The target, a PTS EIIB type-1 domain-containing protein from Cellulomonas, had this sequence: MDRDRGRGAVPRAARGTARGGGGGDVNDPGVSDEEIARALVALVGGVGNIEAVTSCAVRVRFVLRDFGAVDEDGVRGVPGVVMVARQAGQFQVVLGGRAIPVLRAVRGVLGA

The starting binder, a nanobody, had this one: EVQLVESGGGLVQAGGSLRLSCVASGITISDRMMAWYRQPPGNERDWVATIFESLTRYADSVKGRFTVSRDNAKNTLYLQMNSLEPEDTATYYCWDIRDDIWGQGTLVTVSS

Residues are numbered sequentially along each chain, without an antibody numbering scheme. All structures and binding outcomes here came from computation, and none was measured.

The site on the target combined a helical stretch from Glu35 to Leu43, another from Asp73 to Gly77, and the adjoining loops. Against it the binder set Met33 from CDR1, Phe52, Leu55 and Arg57 from CDR2, and Trp95, Ile97 and Arg98 from CDR3. The framework also took part: Tyr37 hydrogen-bonded to the target's Asp71, and Trp47 lay across its Asp73, Gly74 and Gly77. Each mutant was compared with the parent, meaning the best design up to that point.

R57Y/R98K was predicted to leave the nanobody a much weaker binder. In the parent, Arg57 hydrogen-bonded to the backbone of the target's Arg76, Val78 and Val81, while Arg98 formed a salt bridge with its Glu35. Tyrosine lacks arginine's several donors, and lysine keeps the charge with less reach. The mutant could not be placed reliably, and either swap might have been responsible.

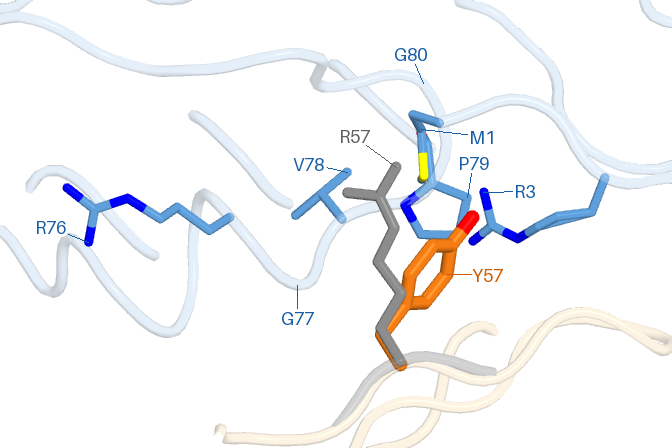
R57Y laid onto the parent's pose near the target's Arg76, Gly77 and Val78, with the old side chain gray, the new one orange and target residues blue. Only one of the repeated predictions is pictured each time, with dashes for its possible hydrogen bonds; some don't hold up in repeat predictions, and the text doesn't count them.

The complex with the T50I/E53R/L55I mutant was modelled as far less tight than the parent's. Of these CDR2 residues, only Leu55 had made a solid contact, with the target's Pro79; Thr50 merely grazed Gly77 and Pro79, and Glu53 grazed Pro29 and Gly30. No dependable binding geometry emerged to distinguish the effects of altered shape and reversed charge.

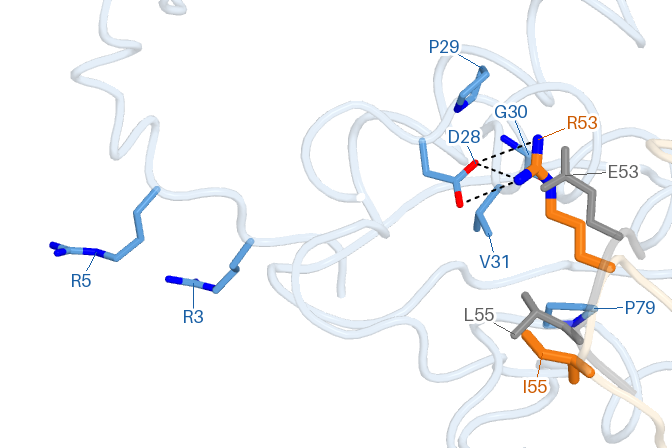
E53R and L55I near the target's Pro29, Gly30, Val31 and Pro79.

Introducing L55S/I97T gave roughly steady predicted binding, and the parent was kept. The binder shifted, the short Ser55 gave up leucine's contact with the target's Pro79, and Thr97 brushed Glu35 where isoleucine had rested on Ala39. Either the lost contacts mattered little or the swaps offset each other.

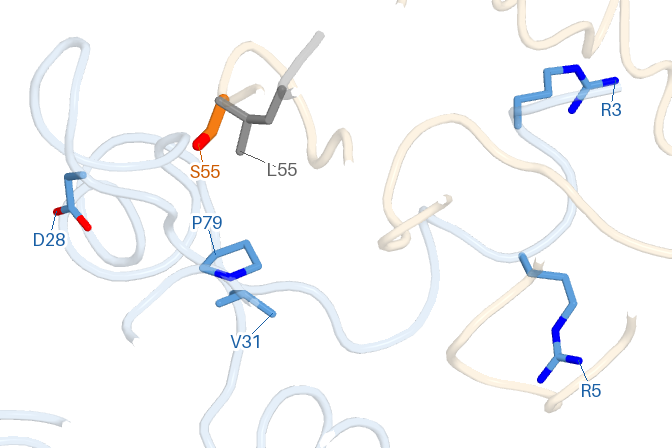
L55S near the target's Val31 and Pro79.

With I97Y, the binder's computed hold on the target loosened sharply. Tyrosine still touched the target's Ala39, but the binder moved and its Arg57 no longer lay against the target's Val78. The ring was probably too bulky to fit against this helix without displacing the rest of the interface.

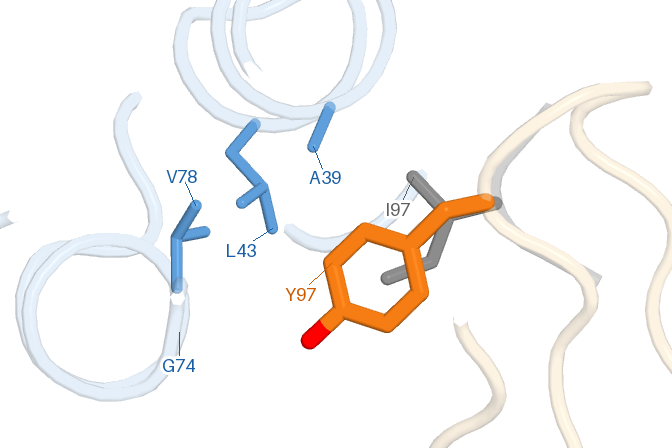
I97Y among the target's Ala39, Leu43, Gly74 and Val78, with the old binder laid onto the new pose.

The I97L/R98K mutant was predicted to lose much of its affinity. Both swaps looked conservative, yet the model found no convincing arrangement. Leucine branches farther from the backbone than isoleucine, which might have spoiled the fit at the target's Ala39, and lysine might have paired less well with its Glu35.

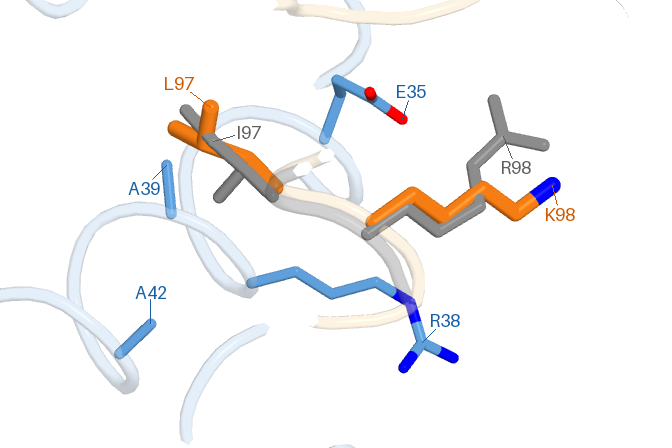
I97L and R98K laid onto the parent's pose near the target's Glu35, Arg38 and Ala39.

Incorporating M33N greatly reduced predicted affinity and left the placement uncertain. Met33 had nestled against the target's Glu35, Val78 and Pro79, with a backbone hydrogen bond to Glu35. A short, polar amide was presumably a poor partner for the nonpolar valine and proline.

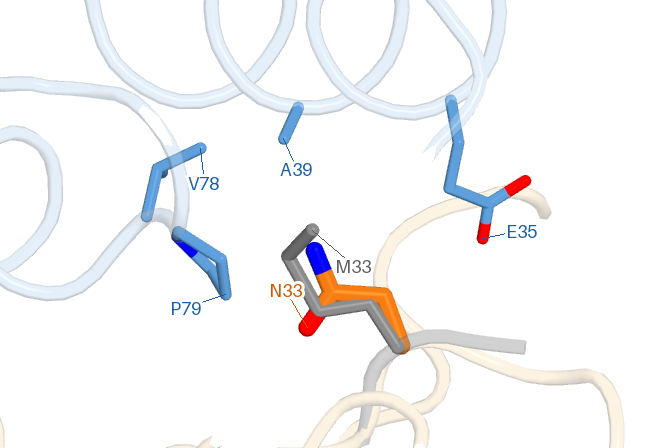
M33N laid onto the parent's pose among the target's Glu35, Val78 and Pro79.

F52R/R57P made the nanobody a far weaker binder in the prediction, with no trustworthy docking. One swap put a charge where a ring had covered the target's Gly30, Val31 and Glu35. The other removed the donors that had reached the target's backbone around Arg76, and proline may also have strained the binder.

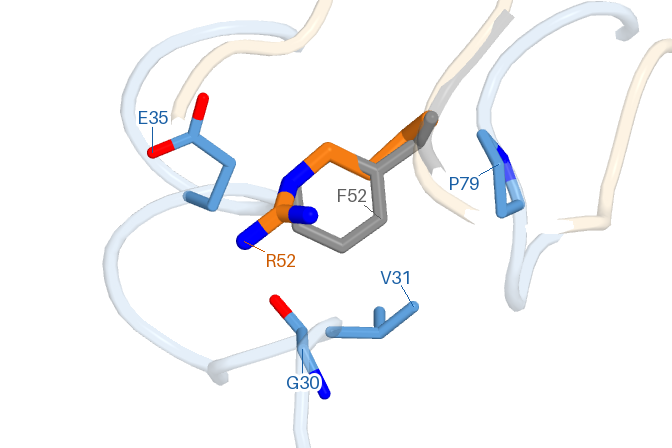
F52R laid onto the parent's pose near the target's Gly30, Val31 and Glu35.

The T50S/S54T/R98F mutant was expected to bind much less tightly than the parent, and its position was unresolved. Thr50 had been marginal to the interface and Ser54 had made no lasting contact. Loss of the salt bridge from Arg98 to the target's Glu35 was therefore the obvious suspect, although it was not tested alone here.

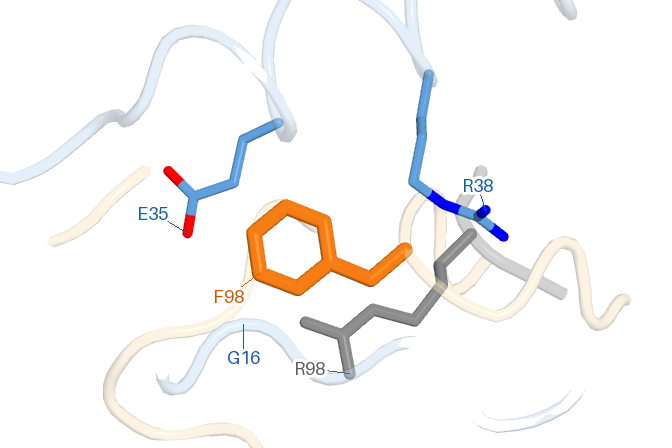
R98F near the target's Glu35 and Arg38.

Introducing F52W/L55I/R98E led to far looser predicted binding, without a well-defined complex. Glutamate would have faced the target's Glu35 with a like charge, replacing attraction with repulsion. The larger ring at its Val31 and the reshaped side chain at its Pro79 could also have contributed.

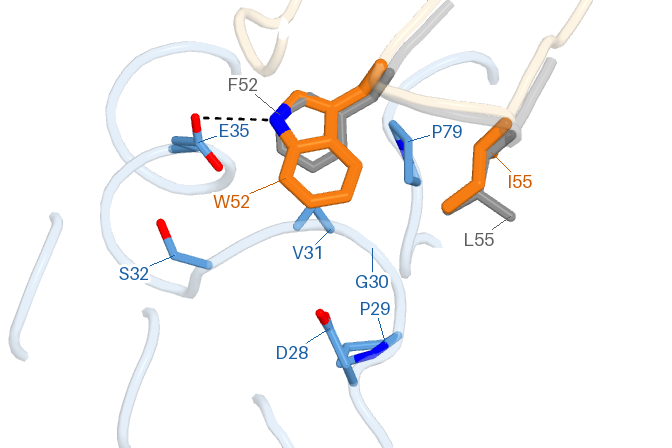
F52W and L55I near the target's Gly30, Val31, Glu35 and Pro79.

With M33I/F52Y/L55W, the modelled hold tightened, and this mutant became the parent. Ile33 retained methionine's contacts with the target's Glu35 and Pro79 but exchanged Val78 for Val31. Tyr52 left Glu35 and spread over Pro29, Gly30, Val31 and Pro79, while Trp55 reached Asn27 and Pro29 as well as Pro79. Aromatic rings stack well on prolines, which may explain the gain, though no one swap could be credited. As the binder shifted, its Thr50 settled onto the target's Gly77, and its Arg57 lost the hydrogen bonds to the target's Arg76 and Val78.

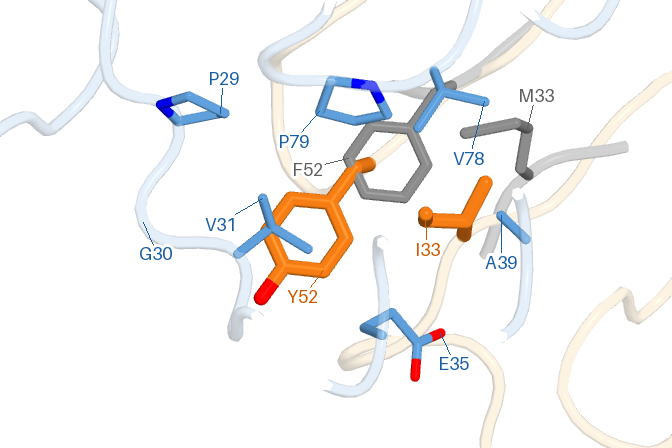
M33I and F52Y among the target's Pro29, Gly30, Val31, Glu35 and Pro79.

The R32L/W55I/R98Q mutant suffered a large predicted loss of affinity and could not be docked with any certainty. It gave up the broad ring that covered the target's Asn27, Pro29 and Pro79. It also removed positive charges near the target's Glu35: the salt-bridging Arg98 and the lightly touching Arg32.

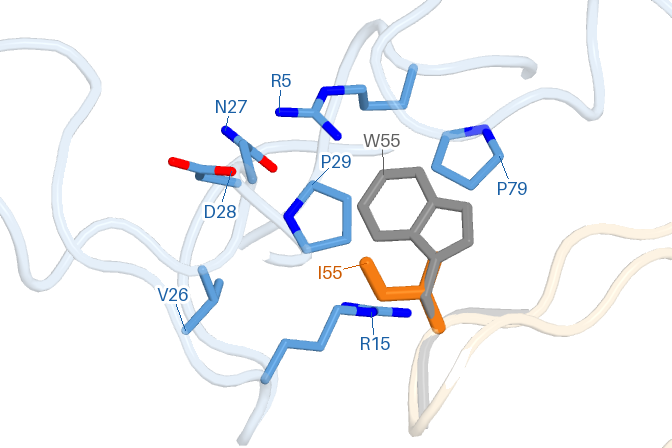
W55I laid onto the parent's pose near the target's Asn27, Pro29 and Pro79.

Incorporating I33D/T50K/W95R cut computed affinity severely, and no reliable complex was found. Each swap put a charge into a close-packed spot: Ile33 had met the target's Val31, Glu35 and Pro79, Thr50 its Gly77, and Trp95 its Ala42 and Leu43. Burying charge is costly, and the aspartate would probably have repelled Glu35 as well.

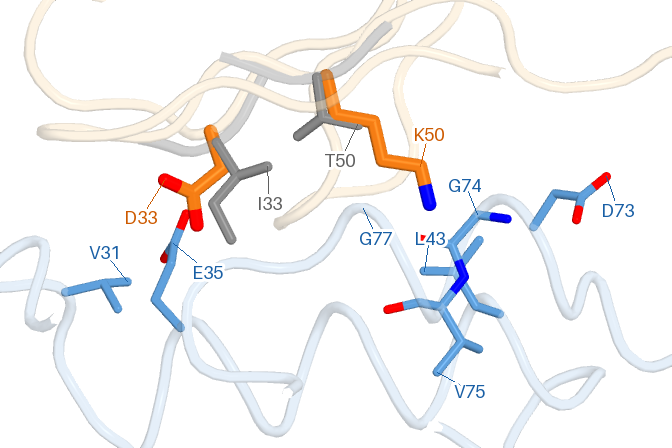
I33D and T50K laid onto the parent's pose near the target's Val31, Glu35 and Gly77.

Y52I left a much weaker binder by prediction. Isoleucine still reached the target's Pro29 and Val31 but lost Gly30 and Pro79. In the shifted pose the binder's Arg57 regained hydrogen bonds to the backbone of the target's Arg76 and Val81, without making up the deficit. This loop seemed to need a broad, flat ring, beyond simple hydrophobicity.

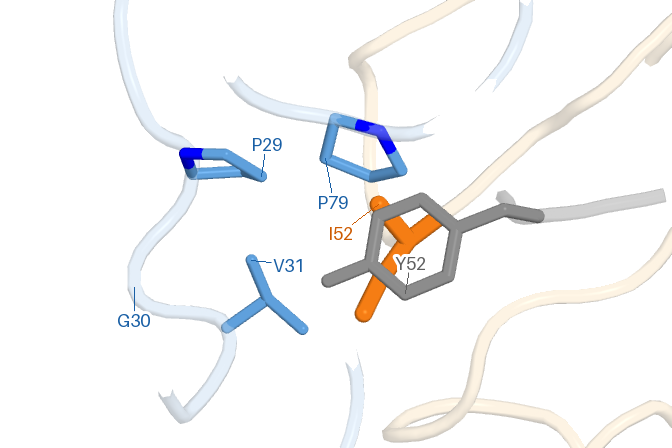
Y52I against the target's Pro29, Gly30, Val31 and Pro79.

The modelled complex with I33Y/R98H was far looser than the parent's, and its geometry was doubtful. Tyrosine may have crowded the space that Ile33 filled between the target's Val31, Glu35 and Pro79. Histidine, short and mostly neutral, was also unlikely to reproduce the salt bridge to Glu35.

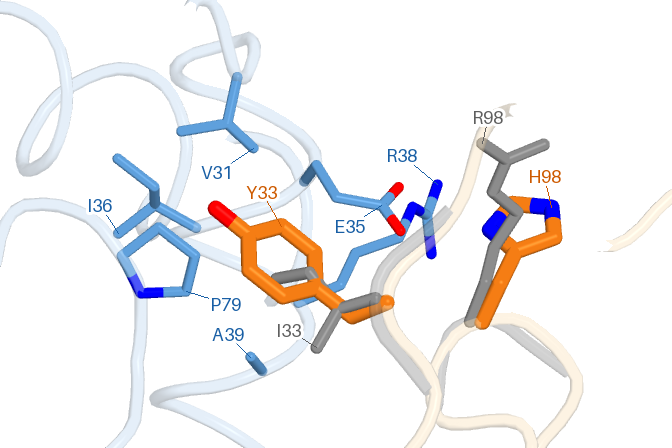
I33Y and R98H laid onto the parent's pose near the target's Val31, Glu35, Arg38 and Pro79.

Introducing T50S/Y52F kept predicted binding about level, so the parent stood. Despite a shift in pose, Ser50 still touched the target's Gly77, and Phe52 covered Gly30, Val31 and Pro79, losing only Pro29. The threonine methyl and tyrosine hydroxyl thus appeared dispensable, consistent with the ring being what mattered at position 52.

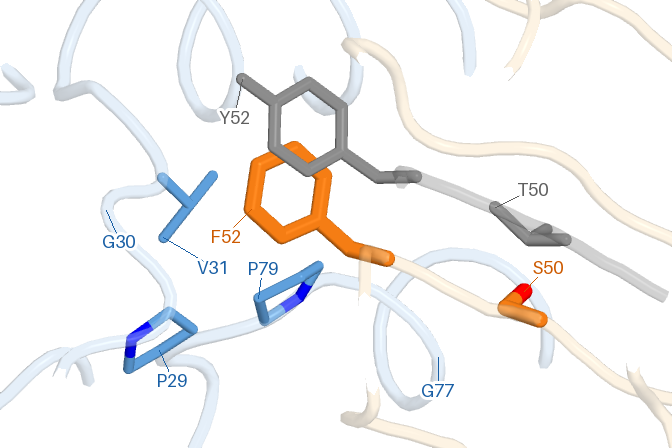
T50S and Y52F near the target's Gly30, Val31, Gly77 and Pro79.

With E53G/R57K, the computed hold grew tighter, and both swaps were carried forward. Arg57 had by now been only leaning on the target's Gly77, whereas Lys57 hydrogen-bonded to the backbone of its Arg76. Exposed carbonyls near a helix end are natural partners for a lysine. Gly53 lost a faint contact with the target's Pro29, but the change in loop flexibility or charge might also have helped.

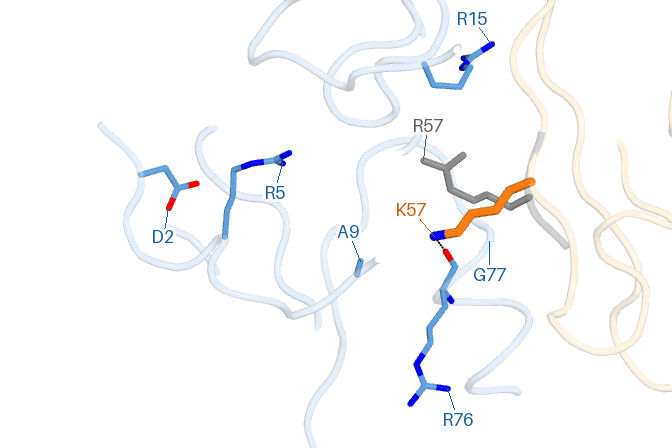
R57K near the target's Arg76 and Gly77.

The R98F mutant was predicted to lose affinity. Phenylalanine lay against the target's Glu34, Glu35 and Arg38, with a backbone hydrogen bond to Arg38. Meanwhile the binder's Arg32 took over the salt bridge to Glu35, and its Tyr52 gained contact with the target's Pro79. The loss despite these additions suggested that this charged patch suited arginine better than a nonpolar ring.

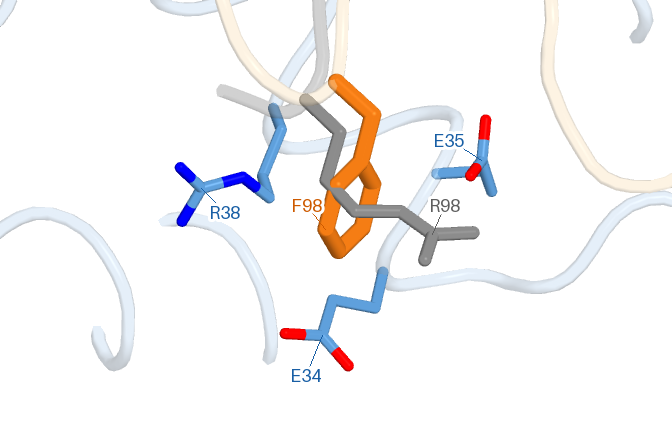
R98F beside the target's Glu34, Glu35 and Arg38.

Incorporating I97H reduced expected affinity. Histidine kept the contact with the target's Ala39, extended to Glu35 and Arg38, and hydrogen-bonded to both the backbone and side chain of Glu35. However, the binder's Arg98 now sat close to the target's Arg38, and repulsion between them may have outweighed the new bonds.

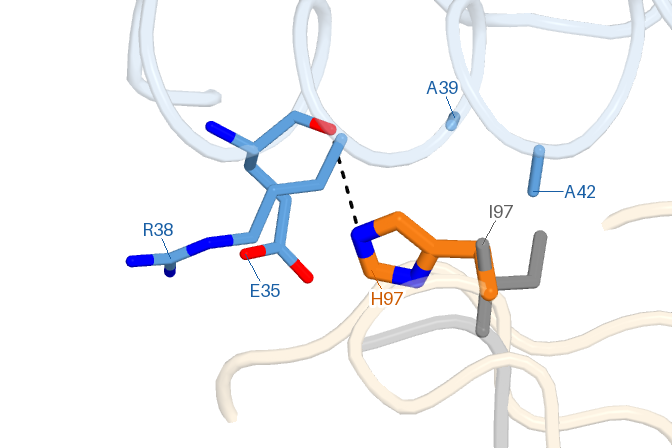
I97H among the target's Glu35, Arg38 and Ala39.

I97T left the nanobody a stronger binder in the prediction, and it was retained. Threonine rested on the target's Ala39 just as isoleucine had, so the contacts did not explain the gain. The pose shifted, perhaps because a smaller side chain with the same branching let the binder seat better. The same swap had been neutral alongside L55S in an earlier parent.

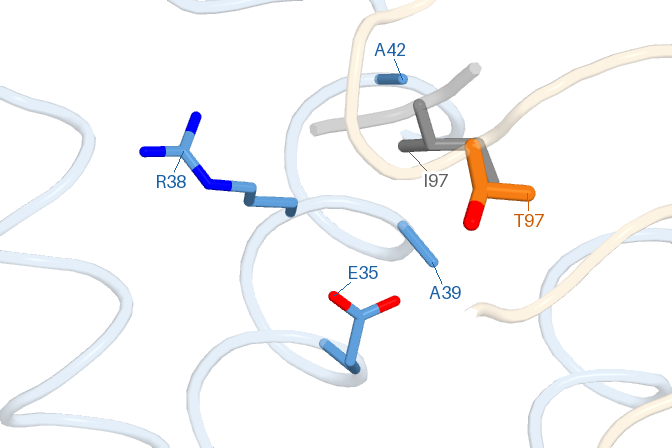
I97T near the target's Glu35, Arg38, Ala39 and Ala42.

This last mutant was the best design overall. It carried M33I/F52Y/E53G/L55W/R57K/I97T, had a confidently modelled interface, and was predicted to bind far better than the starting nanobody.

Its sequence was: EVQLVESGGGLVQAGGSLRLSCVASGITISDRIMAWYRQPPGNERDWVATIYGSWTKYADSVKGRFTVSRDNAKNTLYLQMNSLEPEDTATYYCWDTRDDIWGQGTLVTVSS

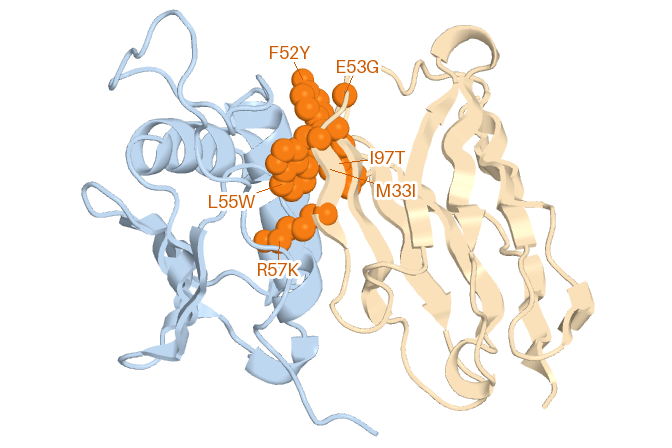
The whole final complex, with the target pale blue, the binder pale orange and the side chains that differ from the start as orange spheres.

The predictions favored a binder that covered the target's Pro29, Gly30, Val31 and Pro79 with nonpolar surface. That meant an aromatic ring at binder position 52, either tyrosine or phenylalanine, and a medium-sized hydrophobic residue at 33. Tryptophan at 55 suited the prolines, although its benefit was never isolated. A small residue at 50 lay against the target's Gly77, and a compact, branched one at 97, preferably threonine, against its Ala39.

The favored polar anchors were Arg98, paired with the target's Glu35, and Lys57, which arrived together with Gly53 and reached the backbone of the target's Arg76. The binder's Tyr37, Trp47 and Trp95 remained throughout on the target's Asp71, its helix from Asp73 to Gly77, and its Ala42 and Leu43, respectively, though none was varied alone.

The clearest things to avoid, each predicted to weaken binding as a lone swap, were asparagine at 33, isoleucine at 52, tyrosine or histidine at 97, and phenylalanine at 98. Every other mutant that replaced Arg98 or put a charge into the packed surface also fared poorly, though always with other swaps present. Added contacts alone did not ensure better predicted binding; fit and charge appeared to count for more.